Tuning a minibinder against a Streptomyces SseB domain protein

The target is an SseB protein N-terminal domain-containing protein from Streptomyces, and the sequence used here may be just one domain of it. The binding site spans helices, strands and loops, mixing hydrophobic side chains with glycine-rich stretches and patches of both charges.

Target sequence: MAGSDQPRPDAREETERRRRAFAVLLGEFRRTPVLVPLGDGPGPDAERGLLTADLGGVGFILAFSDEQALARYAVARGEAARKWRYRTVLGARLLDVAVPAAGVPCGVALDCADGEGGMVFPPVRGVVPDAVAVDVDGGAGDER

The starting design is a 63-residue minibinder, with two helices joined by a loop: HYSIKERIEMAKRLIQIMEAIKKNPNKFGISKEYLDNLLAFLYGIYEELEEEEEEEEEEEEAQ

Predicted complex (target, then binder):
């Protein structure tokens, strides 16, 4: 049906609105302290990596808004008896420091398995530093 | 360092991951509205990468 042409109300405008909505939530996350569990491993907490989950071959650091969100995740995964140790960090430090330190493409997953409040921040330009974004040419200073 | 084709493939993989999450909302606790917003963001990246690939191919053919 070829109505009055372009029957769609400005699809670009709706797409831009959605992108801005994502950017707002990213900014709020960056300013929010979150709990980040340590992975299992021997040795002192200072040397242990952060707990990650693999989604489709991409790793995501797990983060939680508070201890109740972490506890709900632990129950949902059948790990309530696990000794949960964690650090509290700003979301911005996760994205700007912890993600680059992972050494592999890595995002962040917040409050997953917690009603409908979960969020995922993938390792792309505008979310993580360009040097570790999977969609940017790896043009670090030592590129040959 | 990633070629343009590798960057496109990674963007597609991330989109596929988010689409799969959207199909299983009870498993991940992420709303469809959030995922639609994130997918709009990721598709923008994917479209820019395809334009970059097309420009590189045009430059190579013009040599």
């Amino acid at each position: 049906m070829a109505g009055s042409d372009q029957p769609r109300p400005d699809a670009r405008e709706e797409t831009e609105r959605r992108r801005r909505a994502f950017a707002v939530l990213l900014g709020e996350f960056r300013r929010t302290p979150v709990l980040v569990p340590l992975g299992d491993g021997p040795g002192p907490d200072a040397e242990r990596g952060l707990l990650t989950a693999d989604l489709g071959g991409v790793g995501f650091i797990l983060a939680f808004s508070d201890e109740q969100a972490l506890a709900r995740y632990a129950v949902a995964r059948g790990e309530a008896a696990r000794k949960w140790r964690y650090r509290t960090v700003l979301g911005a430090r996760l994205l700007d420091v912890a993600v680059p330190a992972a050494g592999v493409p890595c995002g962040v997953a917040l409050d997953c398995a917690d009603g409908e409040g979960g969020m995922v921040f993938p390792p792309v330009r505008g979310v993580v530093p360009d040097a570790v974004a999977v969609d940017v040419d790896g043009g670090a200073g030592d590129e040959r | 360092h990633y070629s343009i084709k590798e960057r496109i493939e990674m963007a597609k993989r991330l989109i596929q991951i988010m689409e799969a999450i959207k199909k299983n909302p009870n498993k991940f606790g992420i709303s469809k509205e959030y995922l639609d917003n994130l997918l709009a963001f990721l598709y923008g990246i994917y479209e820019e990468l395809e334009e970059e690939e097309e420009e590189e191919e045009e430059e190579e053919e013009a040599q």

All structures and binding outcomes here are computed predictions, with no experimental measurement behind them. Each round makes one or two changes to the running best, initially the starting design, and is judged against it. Changes always refer to binder residues.

1. R13M replaces an arginine in the binder's first helix that only grazes target G56 and V58. Is that a gain, a loss or a wash? Result: a large predicted loss. The methionine settles against target V58, but in the binder's connecting loop, G29 loses its backbone hydrogen bond to target G117 and I30 leaves target C112. The disturbed loop may cost more than the new packing provides.

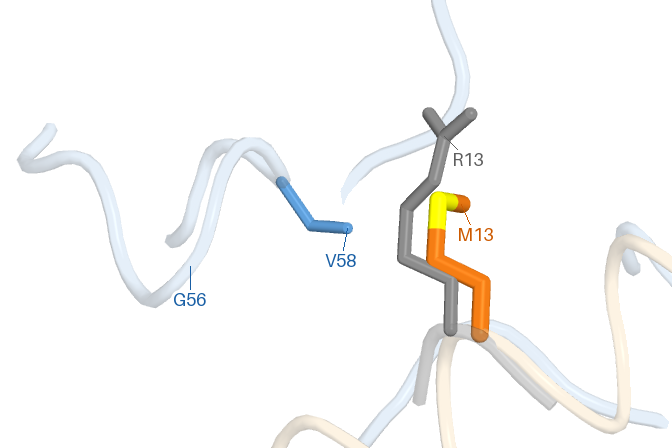
R13M beside target G56 and V58, with the old side chain in gray, the new one in orange and target residues in blue. Each close-up shows one of several predicted models, with close polar atoms joined by dashes; only those that persist from model to model count as bonds in the text.

2. R7P and D36L change one position in each helix. Binder R7 lies along target D135, V136 and D137, while binder D36 rests on target R18. Good or bad for binding? Result: very bad, by prediction. P7 keeps only target D135, and L36 still meets target R18. Proline can distort a helix, and leucine removes a negative charge beside an arginine, so either change could be responsible.

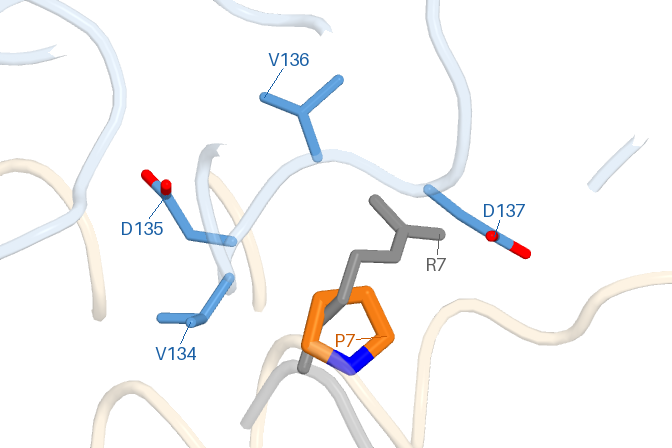
R7P with target V134, D135, V136 and D137.

3. F28L and G29T alter the connecting loop. Binder F28 touches target L55 and makes a backbone hydrogen bond to target A113, while G29 bonds to the backbone of target G117 and G118. Is this variant worth pursuing? Result: no, it is predicted to bind far worse. L28 now touches target L55, A109 and C112, and T29 bonds to the backbone of target C112 and leans on G115. The loop's backbone pairing shifts, perhaps because threonine cannot easily adopt glycine's shape, though G29T is never tested alone.

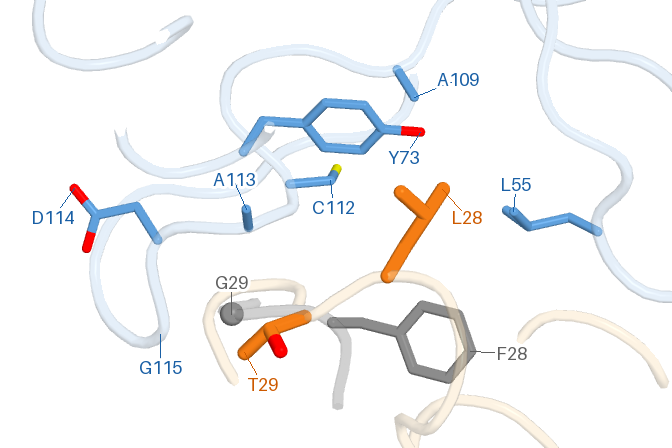
G29T and F28L among target L55, Y73, A109, C112, A113, D114 and G115.

4. Y2F and Y34F each remove a hydroxyl. Binder Y2 skims target P105 and V134. Y34, in the second helix, nestles among target F22, L25, M119 and V120 and hydrogen-bonds to the V120 backbone. What happens to affinity? Result: predicted affinity decreases. F34 keeps the packing but cannot make that bond, and F2 stays peripheral. The missing bond is the likeliest cause, although the changes are not separated.

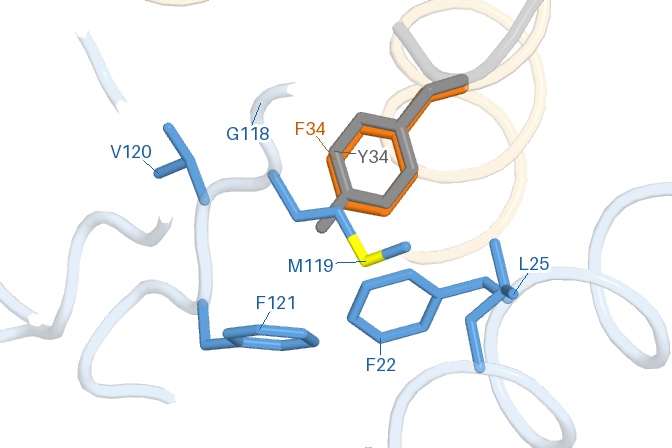
Y34F with target F22, L25, G118, M119, V120 and F121.

5. F41V and L42H change neighbors in the second helix. F41 sits against target F22, V124 and V127, and L42 against target V124. Gain, loss or wash? Result: a large computed loss. The variant has no reliably predicted placement, so its contacts are unknown. Shrinking an aromatic side chain and making its neighbor more polar plausibly leaves this hydrophobic patch poorly covered.

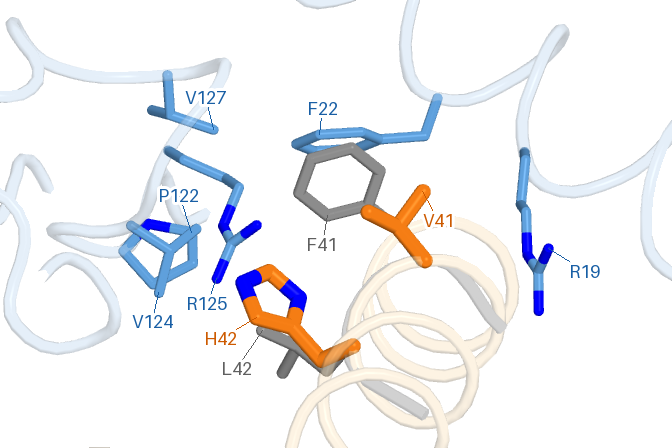
F41V and L42H, laid onto the earlier design's pose, with target R19, F22, P122, V124, R125 and V127.

6. Y34I replaces the tyrosine bonded to target V120, and L38M replaces a leucine one turn along that touches target F22 and P122. Is the pair good or bad for binding? Result: bad, by a wide predicted margin. No dependable bound arrangement emerges. Isoleucine has neither tyrosine's broad ring nor its hydroxyl, which may explain the drop, but the more flexible methionine could contribute.

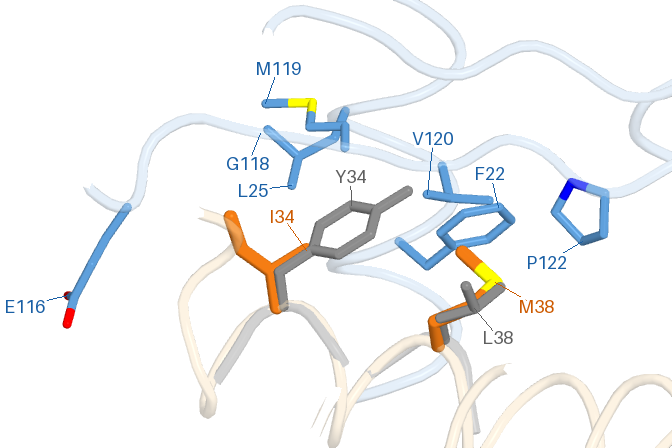
Y34I and L38M, overlaid on the earlier design's pose, with target F22, L25, E116, G118, M119, V120 and P122.

7. F41Y adds a hydroxyl to the ring that contacts target F22, V124 and V127. Is it worth pursuing? Result: yes, it is predicted to bind better, and it becomes the running best. Y41 retains that packing and adds a hydrogen bond to the backbone of target R125, a residue that binder I45 now touches too. The benefit probably comes from satisfying a backbone polar group without giving up hydrophobic cover.

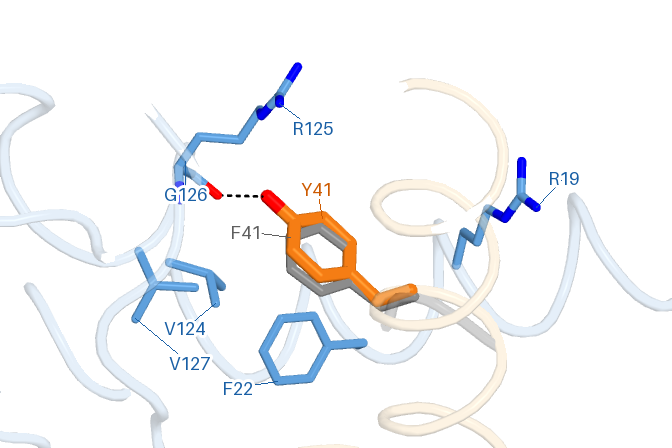
F41Y with target R19, F22, V124, R125, G126 and V127.

8. R7K and E47M replace the arginine lying along target D135, V136 and D137 and a second-helix glutamate that just reaches target R19. How does affinity respond? Result: modelled affinity decreases. K7 keeps the aspartates but loses target V136, and M47 finds no lasting partner. Positive charge alone may not replace arginine's broad, flat tip, though removing an acid near target R19 could also matter.

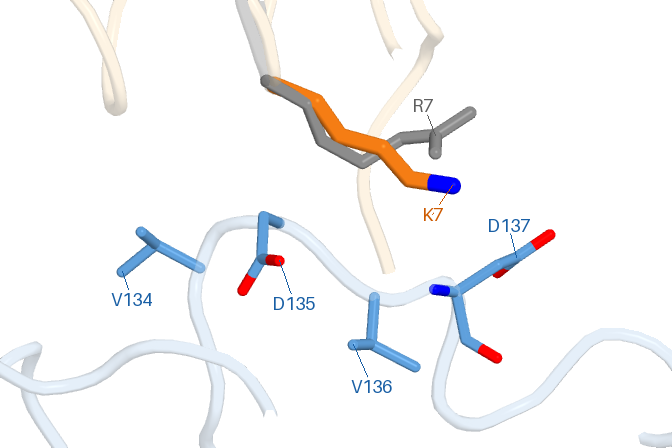
R7K with target V134, D135, V136 and D137.

9. I30L moves the branch point of a loop side chain that fits against target C112, G118 and V120. Gain, loss or wash? Result: a predicted loss. L30 trades target C112 for M119, and binder G29 loses its backbone hydrogen bonds to target G117 and G118. The two side chains are similarly hydrophobic, so isoleucine's shape seems to help hold the loop in position.

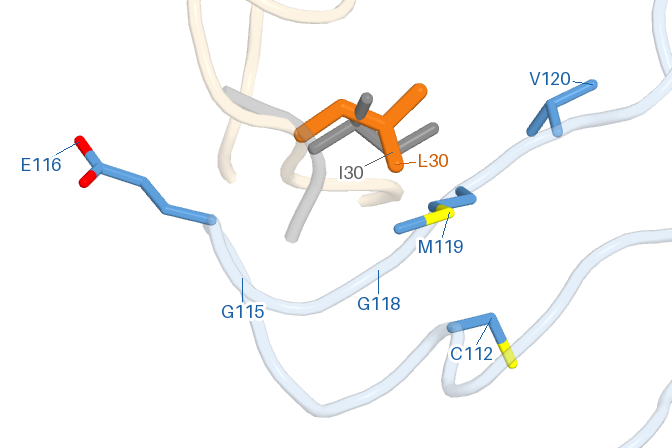
I30L with target C112, G115, E116, G118, M119 and V120.

10. I30N puts a polar amide in the same spot, against target C112, G118 and V120. Good or bad for binding? Result: bad, as modelled. N30 hydrogen-bonds to the backbone of target G115 and V120 and touches M119, but it leaves C112, and binder G29 loses its bond to target G117. New hydrogen bonds apparently do not make up for isoleucine's fit.

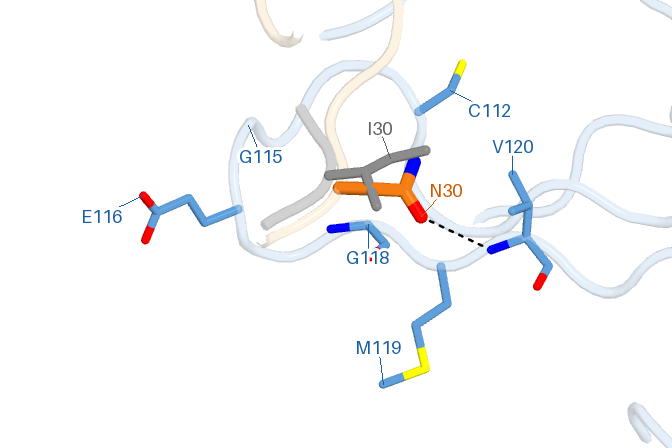
I30N with target C112, G115, E116, G118, M119 and V120.

11. S31A changes a loop serine that brushes target E116, and N37Q lengthens a second-helix asparagine that touches and hydrogen-bonds to target R18. Is this variant worth pursuing? Result: no, it is expected to bind far worse. A31 rests on target E116, while Q37 spreads over target R18, A21 and F22 without the hydrogen bond. The longer amide may be misaligned, or the serine may have stabilized the start of the second helix.

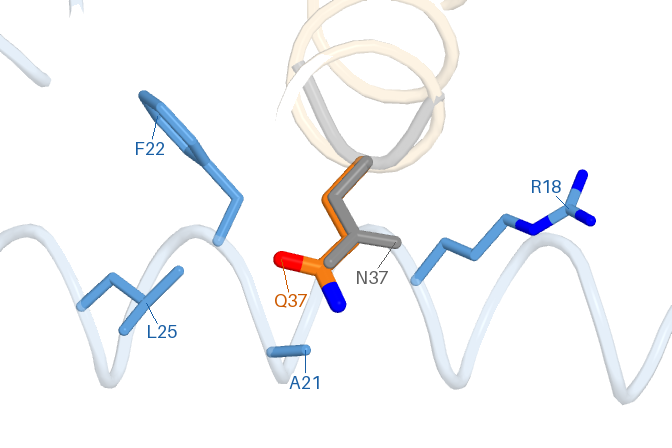
N37Q with target R18, A21, F22 and L25.

12. H1S changes the binder's first residue, in faint contact with target D137 and G138, and M10N changes a first-helix methionine resting on target V134. What is the effect on affinity? Result: predicted affinity increases, and both changes join F41Y in the running best. S1 hydrogen-bonds to target D137 and sits against G138. N10 keeps target V134 and bonds to its backbone. Binder Y2 also settles onto target V134 and G139, although binder L14 leaves target V58. Small polar groups seem to suit this target loop, but the credit cannot be divided between the changes.

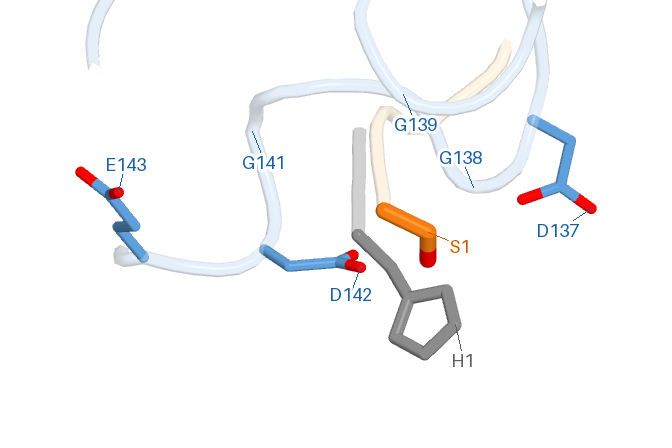
H1S with target D137, G138, G139, G141, D142 and E143.

13. E6M and R7A remove adjacent charges from the first helix. E6 has no consistent target partner, whereas R7 runs along target D135, V136 and D137. Gain, loss or wash? Result: a computed loss. M6 remains unengaged, and A7 reaches only target D135. Losing the long, positive side chain beside this acidic stretch is the likely cause, though E6M may play a part.

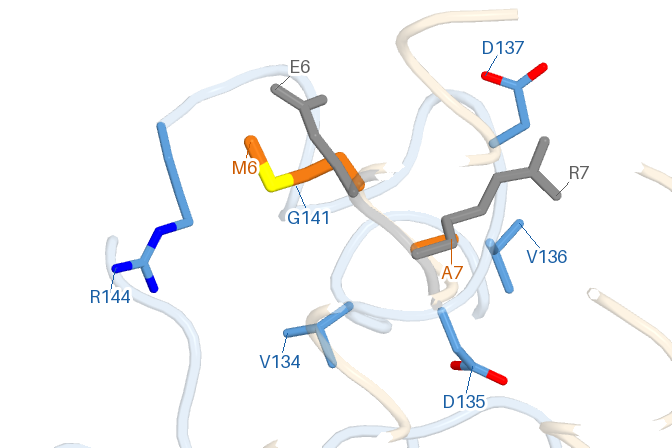
R7A and E6M with target V134, D135, V136, D137, G141 and R144.

14. F28V shrinks the loop residue that leans on target L55. Good or bad for binding? Result: neither, with predicted binding about the same, so the running best stays. V28 makes only glancing contact with target L55, C112 and A113. The ring at this position appears to contribute little in this design.

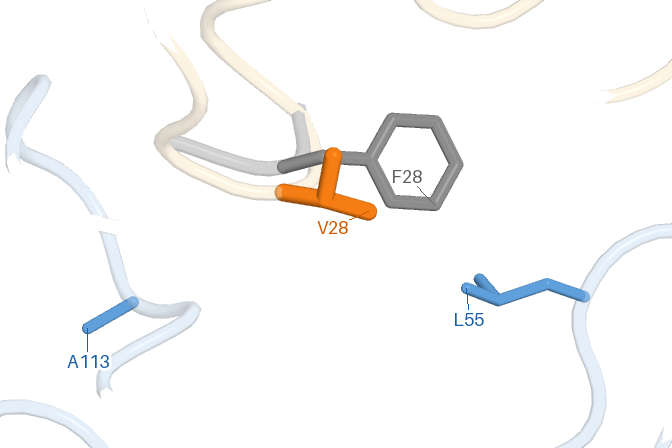
F28V with target L55 and A113.

15. M18F is paired with F28V. Binder M18, in the first helix, touches target V120, and F28 touches target L55. Is the combination worth pursuing? Result: not for binding, which is predicted to be essentially unchanged, so neither change is kept. F18 reaches target F60 and P122 as well as V120, while V28 again sits loosely. Since F28V alone is neutral, the extra aromatic packing seems to bring little net benefit.

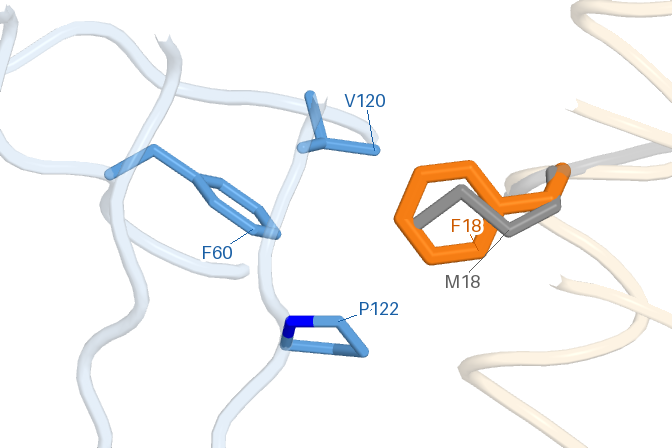
M18F with target F60, V120 and P122.

16. E48D shortens a second-helix glutamate that forms a salt bridge with target R125. What does that do to affinity? Result: no discernible effect is predicted, and the change is not kept. D48 has no persistent target contact. The bridge may be worth little, as is common where water competes for surface charges.

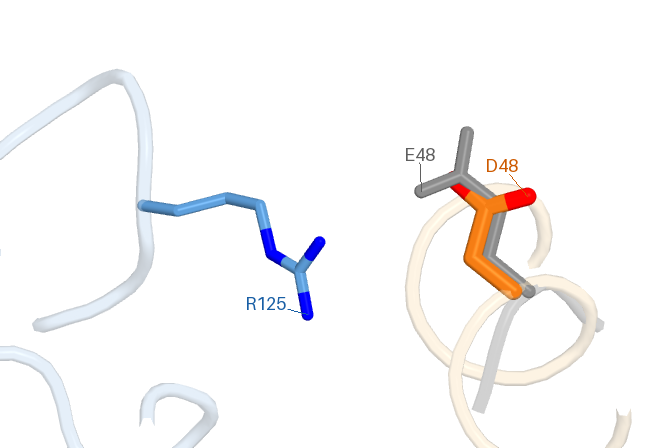
E48D with target R125.

17. Y34V and L49Y both alter the second helix. Y34 sits among target F22, L25, M119 and V120, bonded to the V120 backbone, while L49 only grazes target R125 and D135. Gain, loss or wash? Result: a large predicted loss. The bound position is too uncertain to read contacts from. As in round 6, a smaller branched side chain replaces the ring at position 34, making that the likelier cause, though L49Y cannot be ruled out.

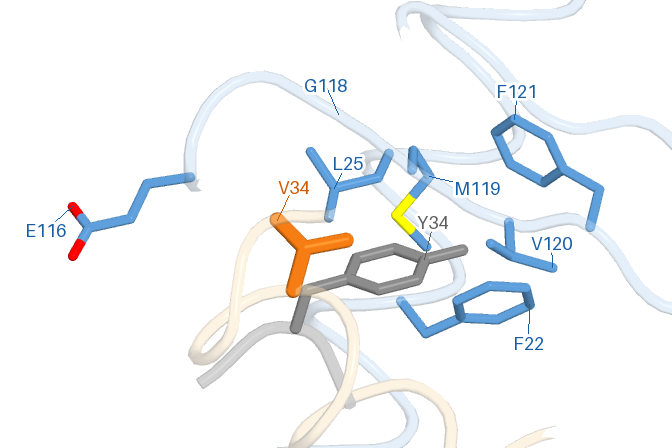
Y34V with target F22, L25, E116, G118, M119, V120 and F121.

The best design overall comes from round 12. It carries H1S, M10N and F41Y, has a confidently modelled interface, and is predicted to bind better than the starting design.

Final sequence: SYSIKERIENAKRLIQIMEAIKKNPNKFGISKEYLDNLLAYLYGIYEELEEEEEEEEEEEEAQ

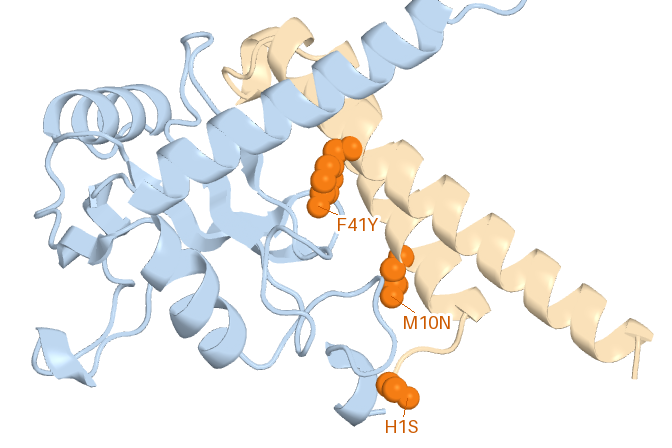
The whole final complex, with the target in pale blue, the binder in pale orange and the side chains that differ from the start as orange spheres.

So what does this target want from a binder? The predictions favor a hydrophobic face on the second helix, with tyrosines at binder positions 34 and 41. Their rings cover the patch around target F22, and their hydroxyls can reach the backbone of target V120 and R125. Binder L38 and L42 fill out that face, and N37 bonds to target R18. Of these preferences, only Y41 is supported by a change made alone.

Along the target's V134 to G139 loop, the predictions favor small polar residues at binder positions 1 and 10, taken together, and keeping arginine at 7. In the binder's connecting loop, they favor isoleucine at 30 and probably glycine at 29, preserving the backbone pairing with target G117 and G118. Binder positions 18, 28 and 48 tolerate the changes tried.

The predictions argue against methionine at binder position 13, leucine or asparagine at 30, and variants that shrink the rings at 34 or 41 or replace R7. Added contact is not enough in itself: the changes they favor add hydrogen bonds while leaving the main packing and the loop's backbone pairing in place.